# Side-chain swaps in a minibinder against a bacterial CoA-binding domain protein

The target was a CoA-binding domain protein from bacteria.

Target sequence: MTMNHTKRLDFKKIKTIAIVGLSDKPDRPSYKVGKYLLEKGFKIFPINPNIKEVFGLKSYPNLISINQLIDVVDIFRKSEFVEAIVDEAIKIGAKIIWMQEGVINENAATKARSAGLTVVMNMCMMKAHKKC

Starting binder sequence: QEESLFSEAEMREMLQFFRAMLENGTASEEDEYNIERILQKFAQRPQPSEAVQRIARNLYRKLKAQ

Computed backbone of the complex, before any changes:
């Protein structure tokens, strides 16, 4: 008999979320998750060099260009791009790396944890928030 | 190679200002949150990254101008 001792994330301590790969297309998972989180009161920073804005919010070309500390870096990019995103997240002092469903990079996760960041991998942030 | 946006004196002045803002309760709730996060970064290491220093400097300038 084994108890699950995995700590649950405390969404009350999360205010700012940078969403990497946030699409401006309504049928995309990143758009749906981003809209949900915005409507729940999180401060959203879209990161997508290919769009100028989404939800009426400026889109940033990268994490380094944000002029505010970020609590969560929420990643909708292919797994092969995650390590470079983690490098930037560490530089801007983010607290959490969140890899969405289907985003899995163990090397990036190890790097982030070694720098003191919490890592959530292969999980939808919207679904996790709804379970709170 | 070390890159710093502040002299040591400027950094101390900024950090003292931030602590005073928290003690006086004069900052907005959002600014208090950001100040606390910044103070934590500087407490973890004497010289955080240039990106963190820039974020701190911009908030400092904003709050001093009020």
């Amino acid at each position: 008999m084994t108890m699950n001792h995995t700590k649950r994330l405390d969404f009350k301590k999360i205010k700012t979320i940078a969403i990497v790969g946030l699409s401006d297309k309504p049928d995309r998972p990143s758009y749906k998750v981003g809209k949900y989180l915005l409507e729940k009161g999180f401060k959203i920073f879209p990161i997508n060099p290919n769009i100028k804005e989404v939800f009426g919010l400026k889109s940033y070309p990268n994490l380094i260009s944000i002029n505010q500390l970020i609590d969560v870096v929420d990643i909708f990019r292919k797994s092969e791009f995650v390590e470079a995103i983690v490098d930037e997240a560490i530089k801007i002092g983010a607290k959490i790396i969140w890899m969405q469903e289907g985003v899995i990079n163990e090397n990036a996760a190890t790097k982030a944890r070694s720098a003191g960041l919490t890592v959530v991998m292969n999980m939808c942030m919207m679904k996790a928030h709804k379970k709170c | 190679q070390e890159e710093s946006l502040f002299s040591e004196a400027e950094m101390r002045e900024m950090l003292q200002f931030f602590r005073a803002m928290l003690e006086n309760g004069t900052a907005s709730e959002e600014d208090e949150y950001n100040i606390e996060r910044i103070l934590q970064k500087f407490a973890q290491r004497p010289q955080p990254s240039e990106a963190v220093q820039r974020i701190a400097r911009n908030l400092y300038r904003k709050l001093k101008a009020q």

All structures and binding outcomes described here were predicted by computation, and none was measured.

## Round 1: Glu30Tyr and Ile55Asn

In the starting binder, which served as the first reference, Glu30 on helix 2 formed a salt bridge with target Lys43. Ile55 on helix 3 rested against target Asn67, Gln68 and Leu69.

With tyrosine and asparagine in their places, predicted affinity was much lower, and both swaps were discarded. The variant could not be placed reliably on the target. Losing the charge pair, the nonpolar packing or both may have been responsible.

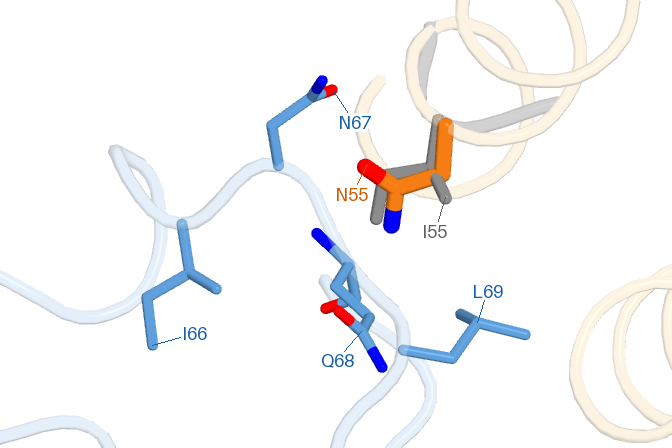
Ile55Asn is overlaid on the reference pose near target Asn67, Gln68 and Leu69, with the old side chain gray, the new one orange and target residues blue. Only one of the repeated predictions is pictured each time, with dashes for its possible hydrogen bonds; the description keeps to bonds found in a majority of the models.

## Round 2: Asn34Gln and Ile38Val

Both swaps fell on helix 2, where Asn34 only grazed target Gln68 and Ile38 only grazed target Leu69.

The pair was expected to enhance affinity greatly, and the variant became the reference. Gln34 lay against target Gln68 and Leu69 and hydrogen-bonded to the Leu69 backbone. Val38 remained marginal, while binder Val52 gained contact with target Leu69. Glutamine's extra methylene probably brought its amide within reach of the backbone, although the swaps were not tested separately.

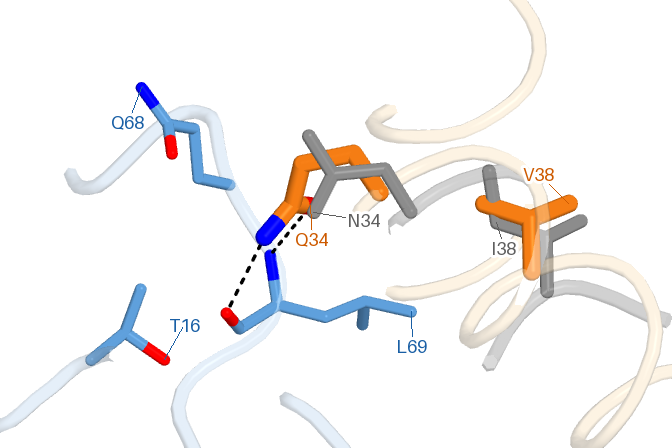
Asn34Gln and Ile38Val are shown with target Thr16, Gln68 and Leu69.

## Round 3: Gln34Ala and Ile55Leu

Alanine replaced Gln34, which touched target Gln68 and Leu69, and leucine replaced Ile55, which lay along target residues 67 to 69.

Predicted affinity was far lower, so the reference stood. No dependable bound structure emerged. Alanine could not supply glutamine's side-chain hydrogen bond, and leucine's different branching may also have fitted the loop poorly.

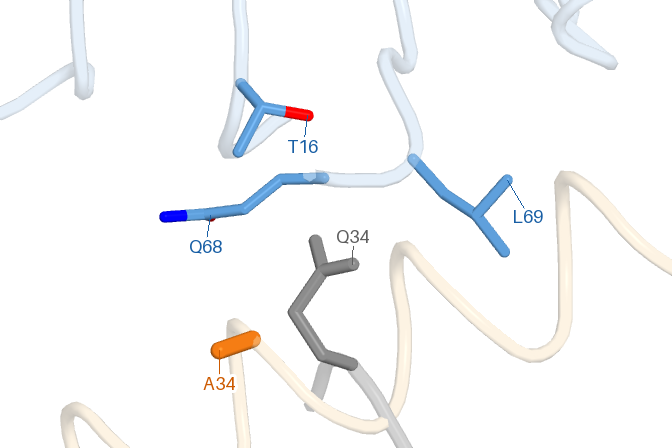
Gln34Ala is overlaid on the reference pose beside target Thr16, Gln68 and Leu69.

## Round 4: Arg37Lys and Asn58Leu

Arg37 on helix 2 formed a salt bridge with target Asp71, hydrogen-bonded to the target backbone at Ile70 and Gly93, and touched Leu69 and the similarly charged Lys95. Asn58 on helix 3 hydrogen-bonded to target Asn67.

These swaps were expected to reduce affinity sharply and were dropped. The binding geometry was uncertain. Lysine kept the charge but perhaps could not bridge several acceptors as arginine's guanidinium group did, and leucine had no polar group to offer target Asn67.

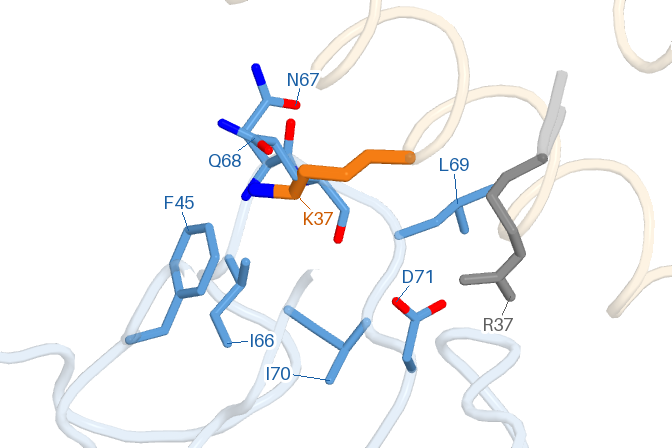
Arg37Lys is superimposed on the reference pose near target Leu69, Ile70 and Asp71.

## Round 5: Glu30Ala and Ile55Arg

Glu30, the partner of target Lys43, was shortened to alanine, while Ile55, against target residues 67 to 69, became arginine.

The result was a much lower predicted affinity, and neither swap was kept. With no trustworthy model of the complex, the missing salt bridge and the long, charged replacement for isoleucine were both plausible causes.

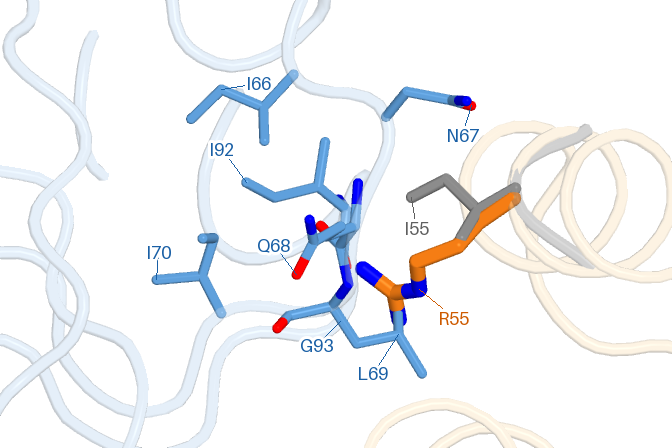
Ile55Arg is overlaid on the reference pose near target Asn67, Gln68, Leu69 and Ile92.

## Round 6: Tyr33Gln and Gln34Tyr

These helix 2 neighbors exchanged identities. Tyr33 had touched target Lys15 and hydrogen-bonded to Asp71, while Gln34 had bonded to the backbone of target Leu69.

The exchange was expected to reduce affinity greatly, leaving the reference in place. No bound arrangement could be assigned with confidence. Position 33 may have needed a ring, or tyrosine may have been unable to reproduce the backbone bond of Gln34.

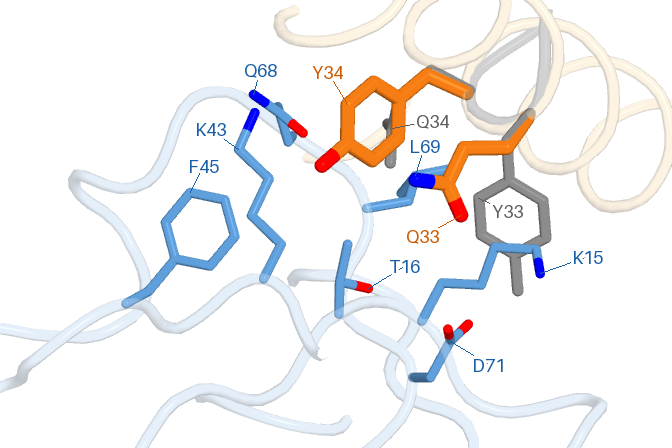
Tyr33Gln and Gln34Tyr are superimposed on the reference pose with target Lys15, Leu69 and Asp71.

## Round 7: Tyr33His and Lys41Leu

Histidine replaced Tyr33 beside target Lys15 and Asp71. Farther along helix 2, leucine replaced Lys41, which had touched target Gly93 and hydrogen-bonded to its backbone.

Predicted affinity was higher, and this design became the reference. His33 preserved tyrosine's contacts, including the hydrogen bond. Leu41 gave up the backbone bond but lay against target Leu69 as well as Gly93, while binder Val52 lost its Leu69 contact. Nonpolar packing at position 41, or less positive charge near a lysine-rich surface, may have helped, though histidine's share was unknown.

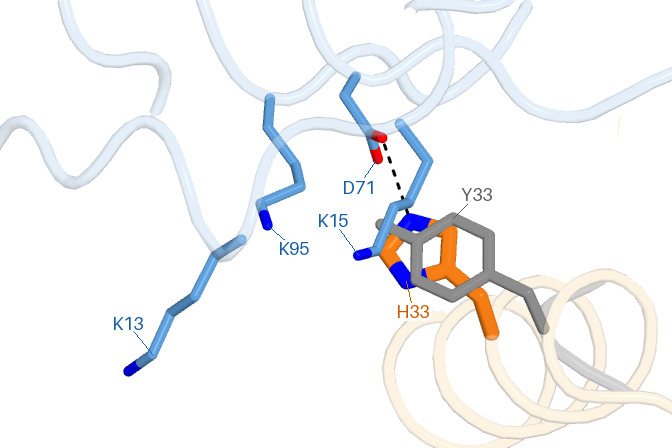
Tyr33His is shown with target Lys13, Lys15, Asp71 and Lys95.

## Round 8: Val52Ile and Ile55Val

On helix 3, Val52 against target Ile92 gained a carbon, and Ile55 against target residues 67 to 69 lost one.

Predicted affinity was essentially unchanged, and the reference was retained. Ile52 additionally reached target Gly93, and Val55 kept isoleucine's partners. Both sites seemed to tolerate either beta-branched nonpolar residue, unless opposing effects cancelled.

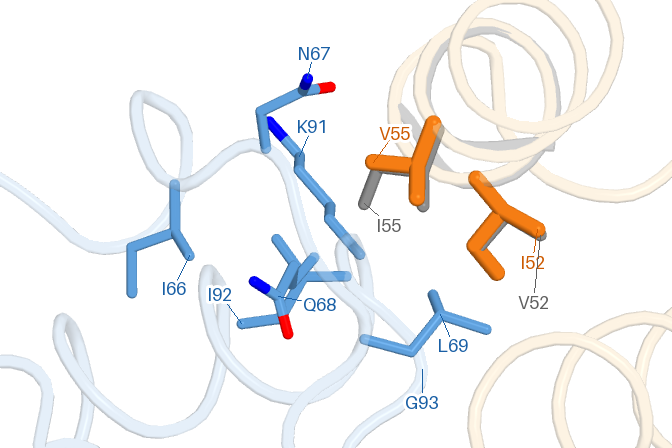
Val52Ile and Ile55Val appear with target Asn67, Gln68, Leu69, Ile92 and Gly93.

## Round 9: Arg37Glu and Arg54Ser

One swap reversed the charge of Arg37, which paired with target Asp71 but sat close to Lys95. The other shortened Arg54 on helix 3, which only brushed target Ile64 and Asn67 in this reference.

Together they were expected to reduce affinity substantially and were rejected. Glu37 formed a salt bridge with target Lys95 but faced the like charge of Asp71 and lacked the Gly93 backbone bond. Ser54 made no stable contact, and binder Leu41 lost touch with target Gly93. Satisfying Asp71 and the backbone apparently mattered more than pairing with Lys95.

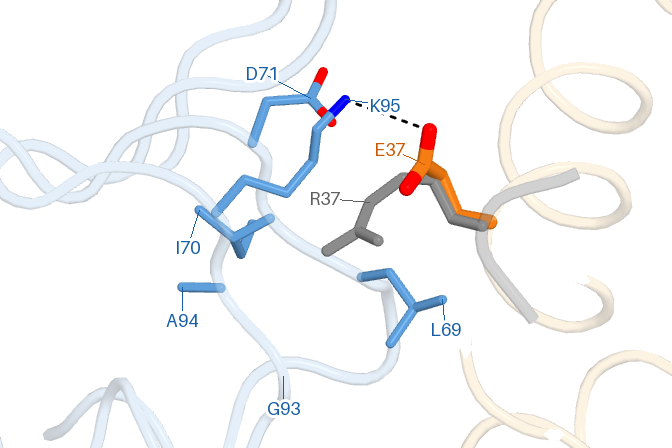
Arg37Glu is shown among target Leu69, Asp71, Gly93 and Lys95.

## Round 10: Gln40Glu and Ala51Pro

Gln40 on helix 2 had no consistent target partner, and Ala51, early in helix 3, rested on target Ile92.

The swaps were expected to enhance affinity, and both entered the reference. Glu40 just reached target Lys95, and Pro51 kept the Ile92 contact. Such small contact changes did not readily explain the gain. Attraction to Lys95 or a stiffer start to the helix might have contributed.

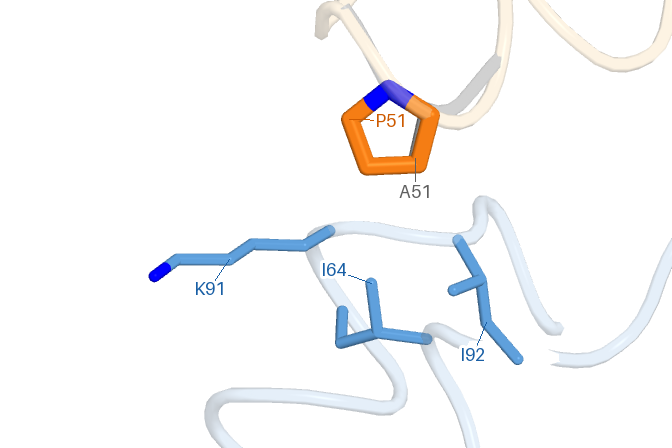
Ala51Pro appears beside target Ile64, Lys91 and Ile92.

## Round 11: Glu30Asp and Pro51Ala

Glu30, salt-bridged to target Lys43, became the shorter aspartate, and Pro51, on target Ile92, reverted to alanine.

Predicted affinity stayed about level, so the reference did not change. Asp30 only skimmed target Lys43, while Ala51 still met Ile92. This suggested that neither a close salt bridge at position 30 nor the proline was essential.

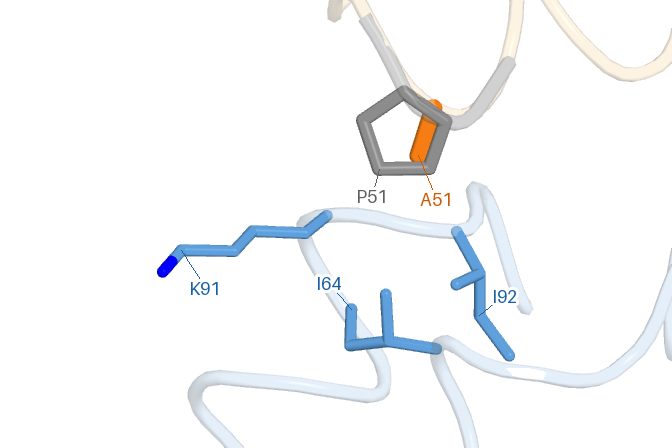
Pro51Ala is shown with target Ile64, Lys91 and Ile92.

## Round 12: Arg54Gln and Ile55Arg

In this reference, Arg54 hydrogen-bonded to the backbone of target Ile64, and Ile55 covered target residues 67 to 69.

The variant had lower predicted affinity and was set aside. Arg55 kept the loop contacts, reached target Ile92 and bonded to the target backbone at Ile64, Ile66 and Gln68. However, Gln54 had no lasting partner, binder Gln34 and Ser49 lost their packing against target Gln68 and Lys91 respectively, and binder Asn58 lost its bond to Asn67. The new bonds apparently did not repay the losses around them.

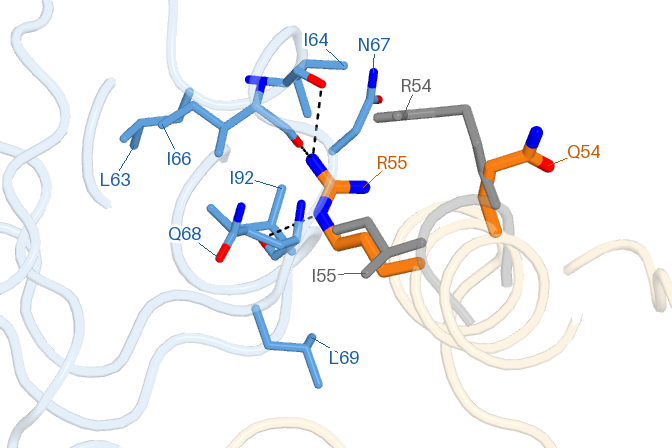
Arg54Gln and Ile55Arg appear with target Ile64, Ile66, Asn67, Gln68 and Ile92.

## Round 13: Gln34Tyr and Ile55Ser

Tyrosine and serine replaced Gln34 and Ile55, which approached target Gln68 and Leu69 from different helices.

Predicted affinity was much lower, and the reference held. Tyr34 touched target Lys15 and Leu69 and hydrogen-bonded to Thr16 and Asp71 instead of the Leu69 backbone. Ser55 bonded to the target Gln68 backbone but no longer covered Asn67. Binder Arg37 lost its salt bridge to target Asp71 and its bond to Ile70, suggesting that tyrosine may have competed with it for the aspartate.

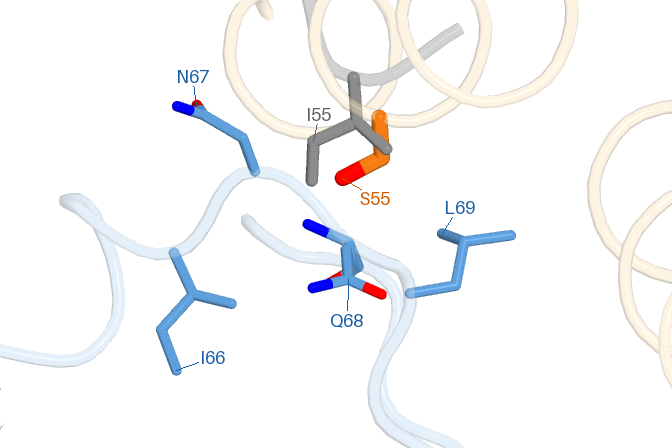
Ile55Ser is shown against target Ile66, Asn67, Gln68 and Leu69.

## Round 14: Gln34Gly and Val38Pro

Gln34 and Val38 both rested against target Leu69 in the reference, with Gln34 also bonded to its backbone.

Glycine and proline were expected to reduce affinity severely and were not adopted. No reliable complex was obtained. Both residues tend to destabilize the middle of a helix, so helix 2 may have lost its shape as well as the glutamine contacts.

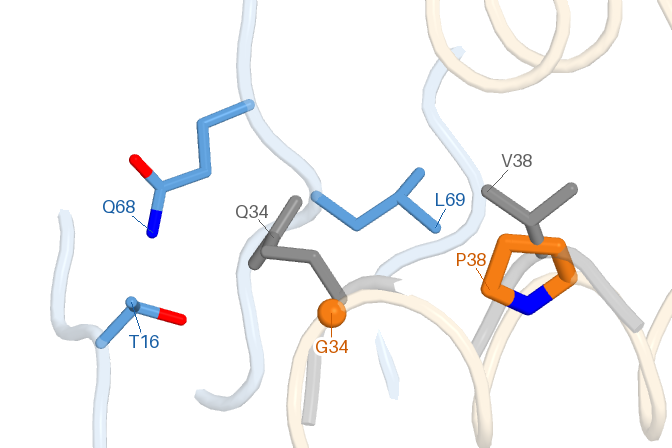
Gln34Gly and Val38Pro appear near target Thr16, Gln68 and Leu69.

## Round 15: Pro51Ala and Asn58Gln

Pro51, on target Ile92, became alanine, while Asn58, hydrogen-bonded to target Asn67, was lengthened to glutamine.

Predicted affinity was far lower, and the swaps were discarded. The binder's placement was unresolved. Because Pro51Ala had been tolerated in round 11, Asn58Gln was the likelier cause, perhaps because the longer side chain misplaced its amide.

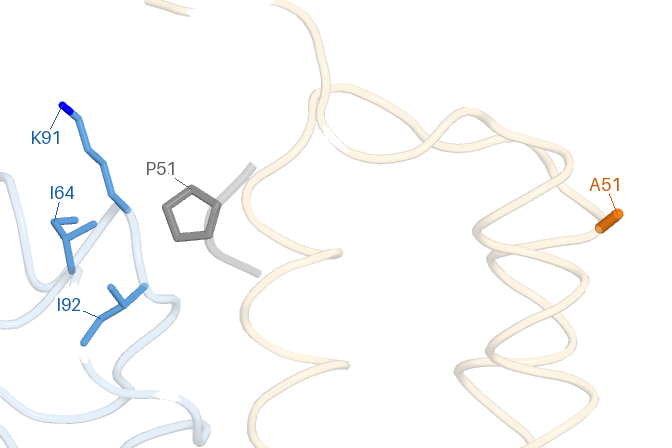
Pro51Ala is overlaid on the reference pose beside target Ile64, Lys91 and Ile92.

## Round 16: Glu29Lys and Glu40Met

On helix 2, Glu29 and Glu40 made only glancing contact with target Lys15 and Lys95, respectively.

Replacing them was expected to reduce affinity greatly, so both glutamates stayed. The variant yielded no credible bound structure. A more positive binder may have been repelled by the target's lysines, since charges interact even without close packing.

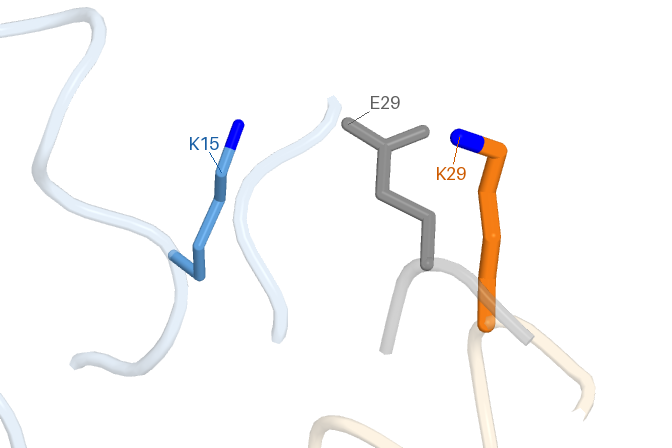
Glu29Lys is superimposed on the reference pose next to target Lys15.

## The final design

The best design was the reference established in round 10. It carried Tyr33His, Asn34Gln, Ile38Val, Gln40Glu, Lys41Leu and Ala51Pro. Its interface was modelled with confidence, and its predicted affinity was much higher than that of the starting binder.

Final binder sequence: QEESLFSEAEMREMLQFFRAMLENGTASEEDEHQIERVLELFAQRPQPSEPVQRIARNLYRKLKAQ

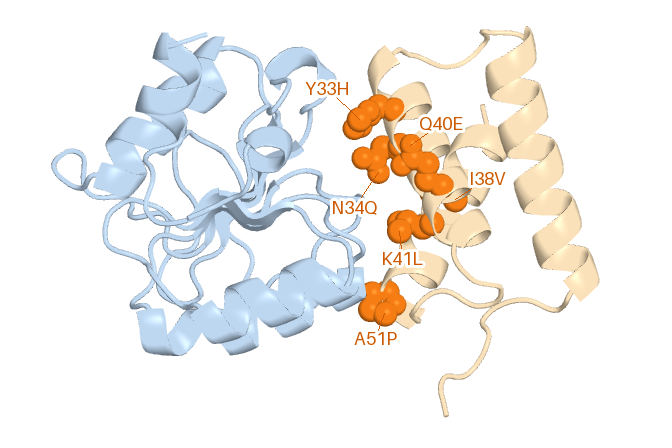
The final complex is shown with the target pale blue, the binder pale orange and the side chains that differ from the start as orange spheres.

## What the target wants from a binder

The predictions favored a binder that gripped the target's loop from Asn67 to Asp71 with two helices, although paired swaps left each individual preference an inference. On helix 2, they favored arginine at 37 for target Asp71 and the nearby backbone, glutamine at 34 for the Leu69 backbone, and a hydrogen-bonding ring at 33 for Lys15 and Asp71. Nonpolar residues at binder positions 38 and 41 covered target Leu69, and acidic ones at 29, 30 and 40 complemented the surrounding lysines.

On helix 3, they favored compact nonpolar residues at 51 and 52 against target Ile92, isoleucine or valine at 55 against the loop, and asparagine at 58 for target Asn67. Binder Ser49 and Arg54 added hydrogen bonds to the target backbone.

Designs fared poorly in the predictions when they replaced binder Gln34, Arg37 or Asn58, removed the flanking negative charges, placed helix breakers within helix 2, or put leucine or a polar or charged residue at 55. New hydrogen bonds did not raise predicted affinity when they came at the expense of the existing network around the loop.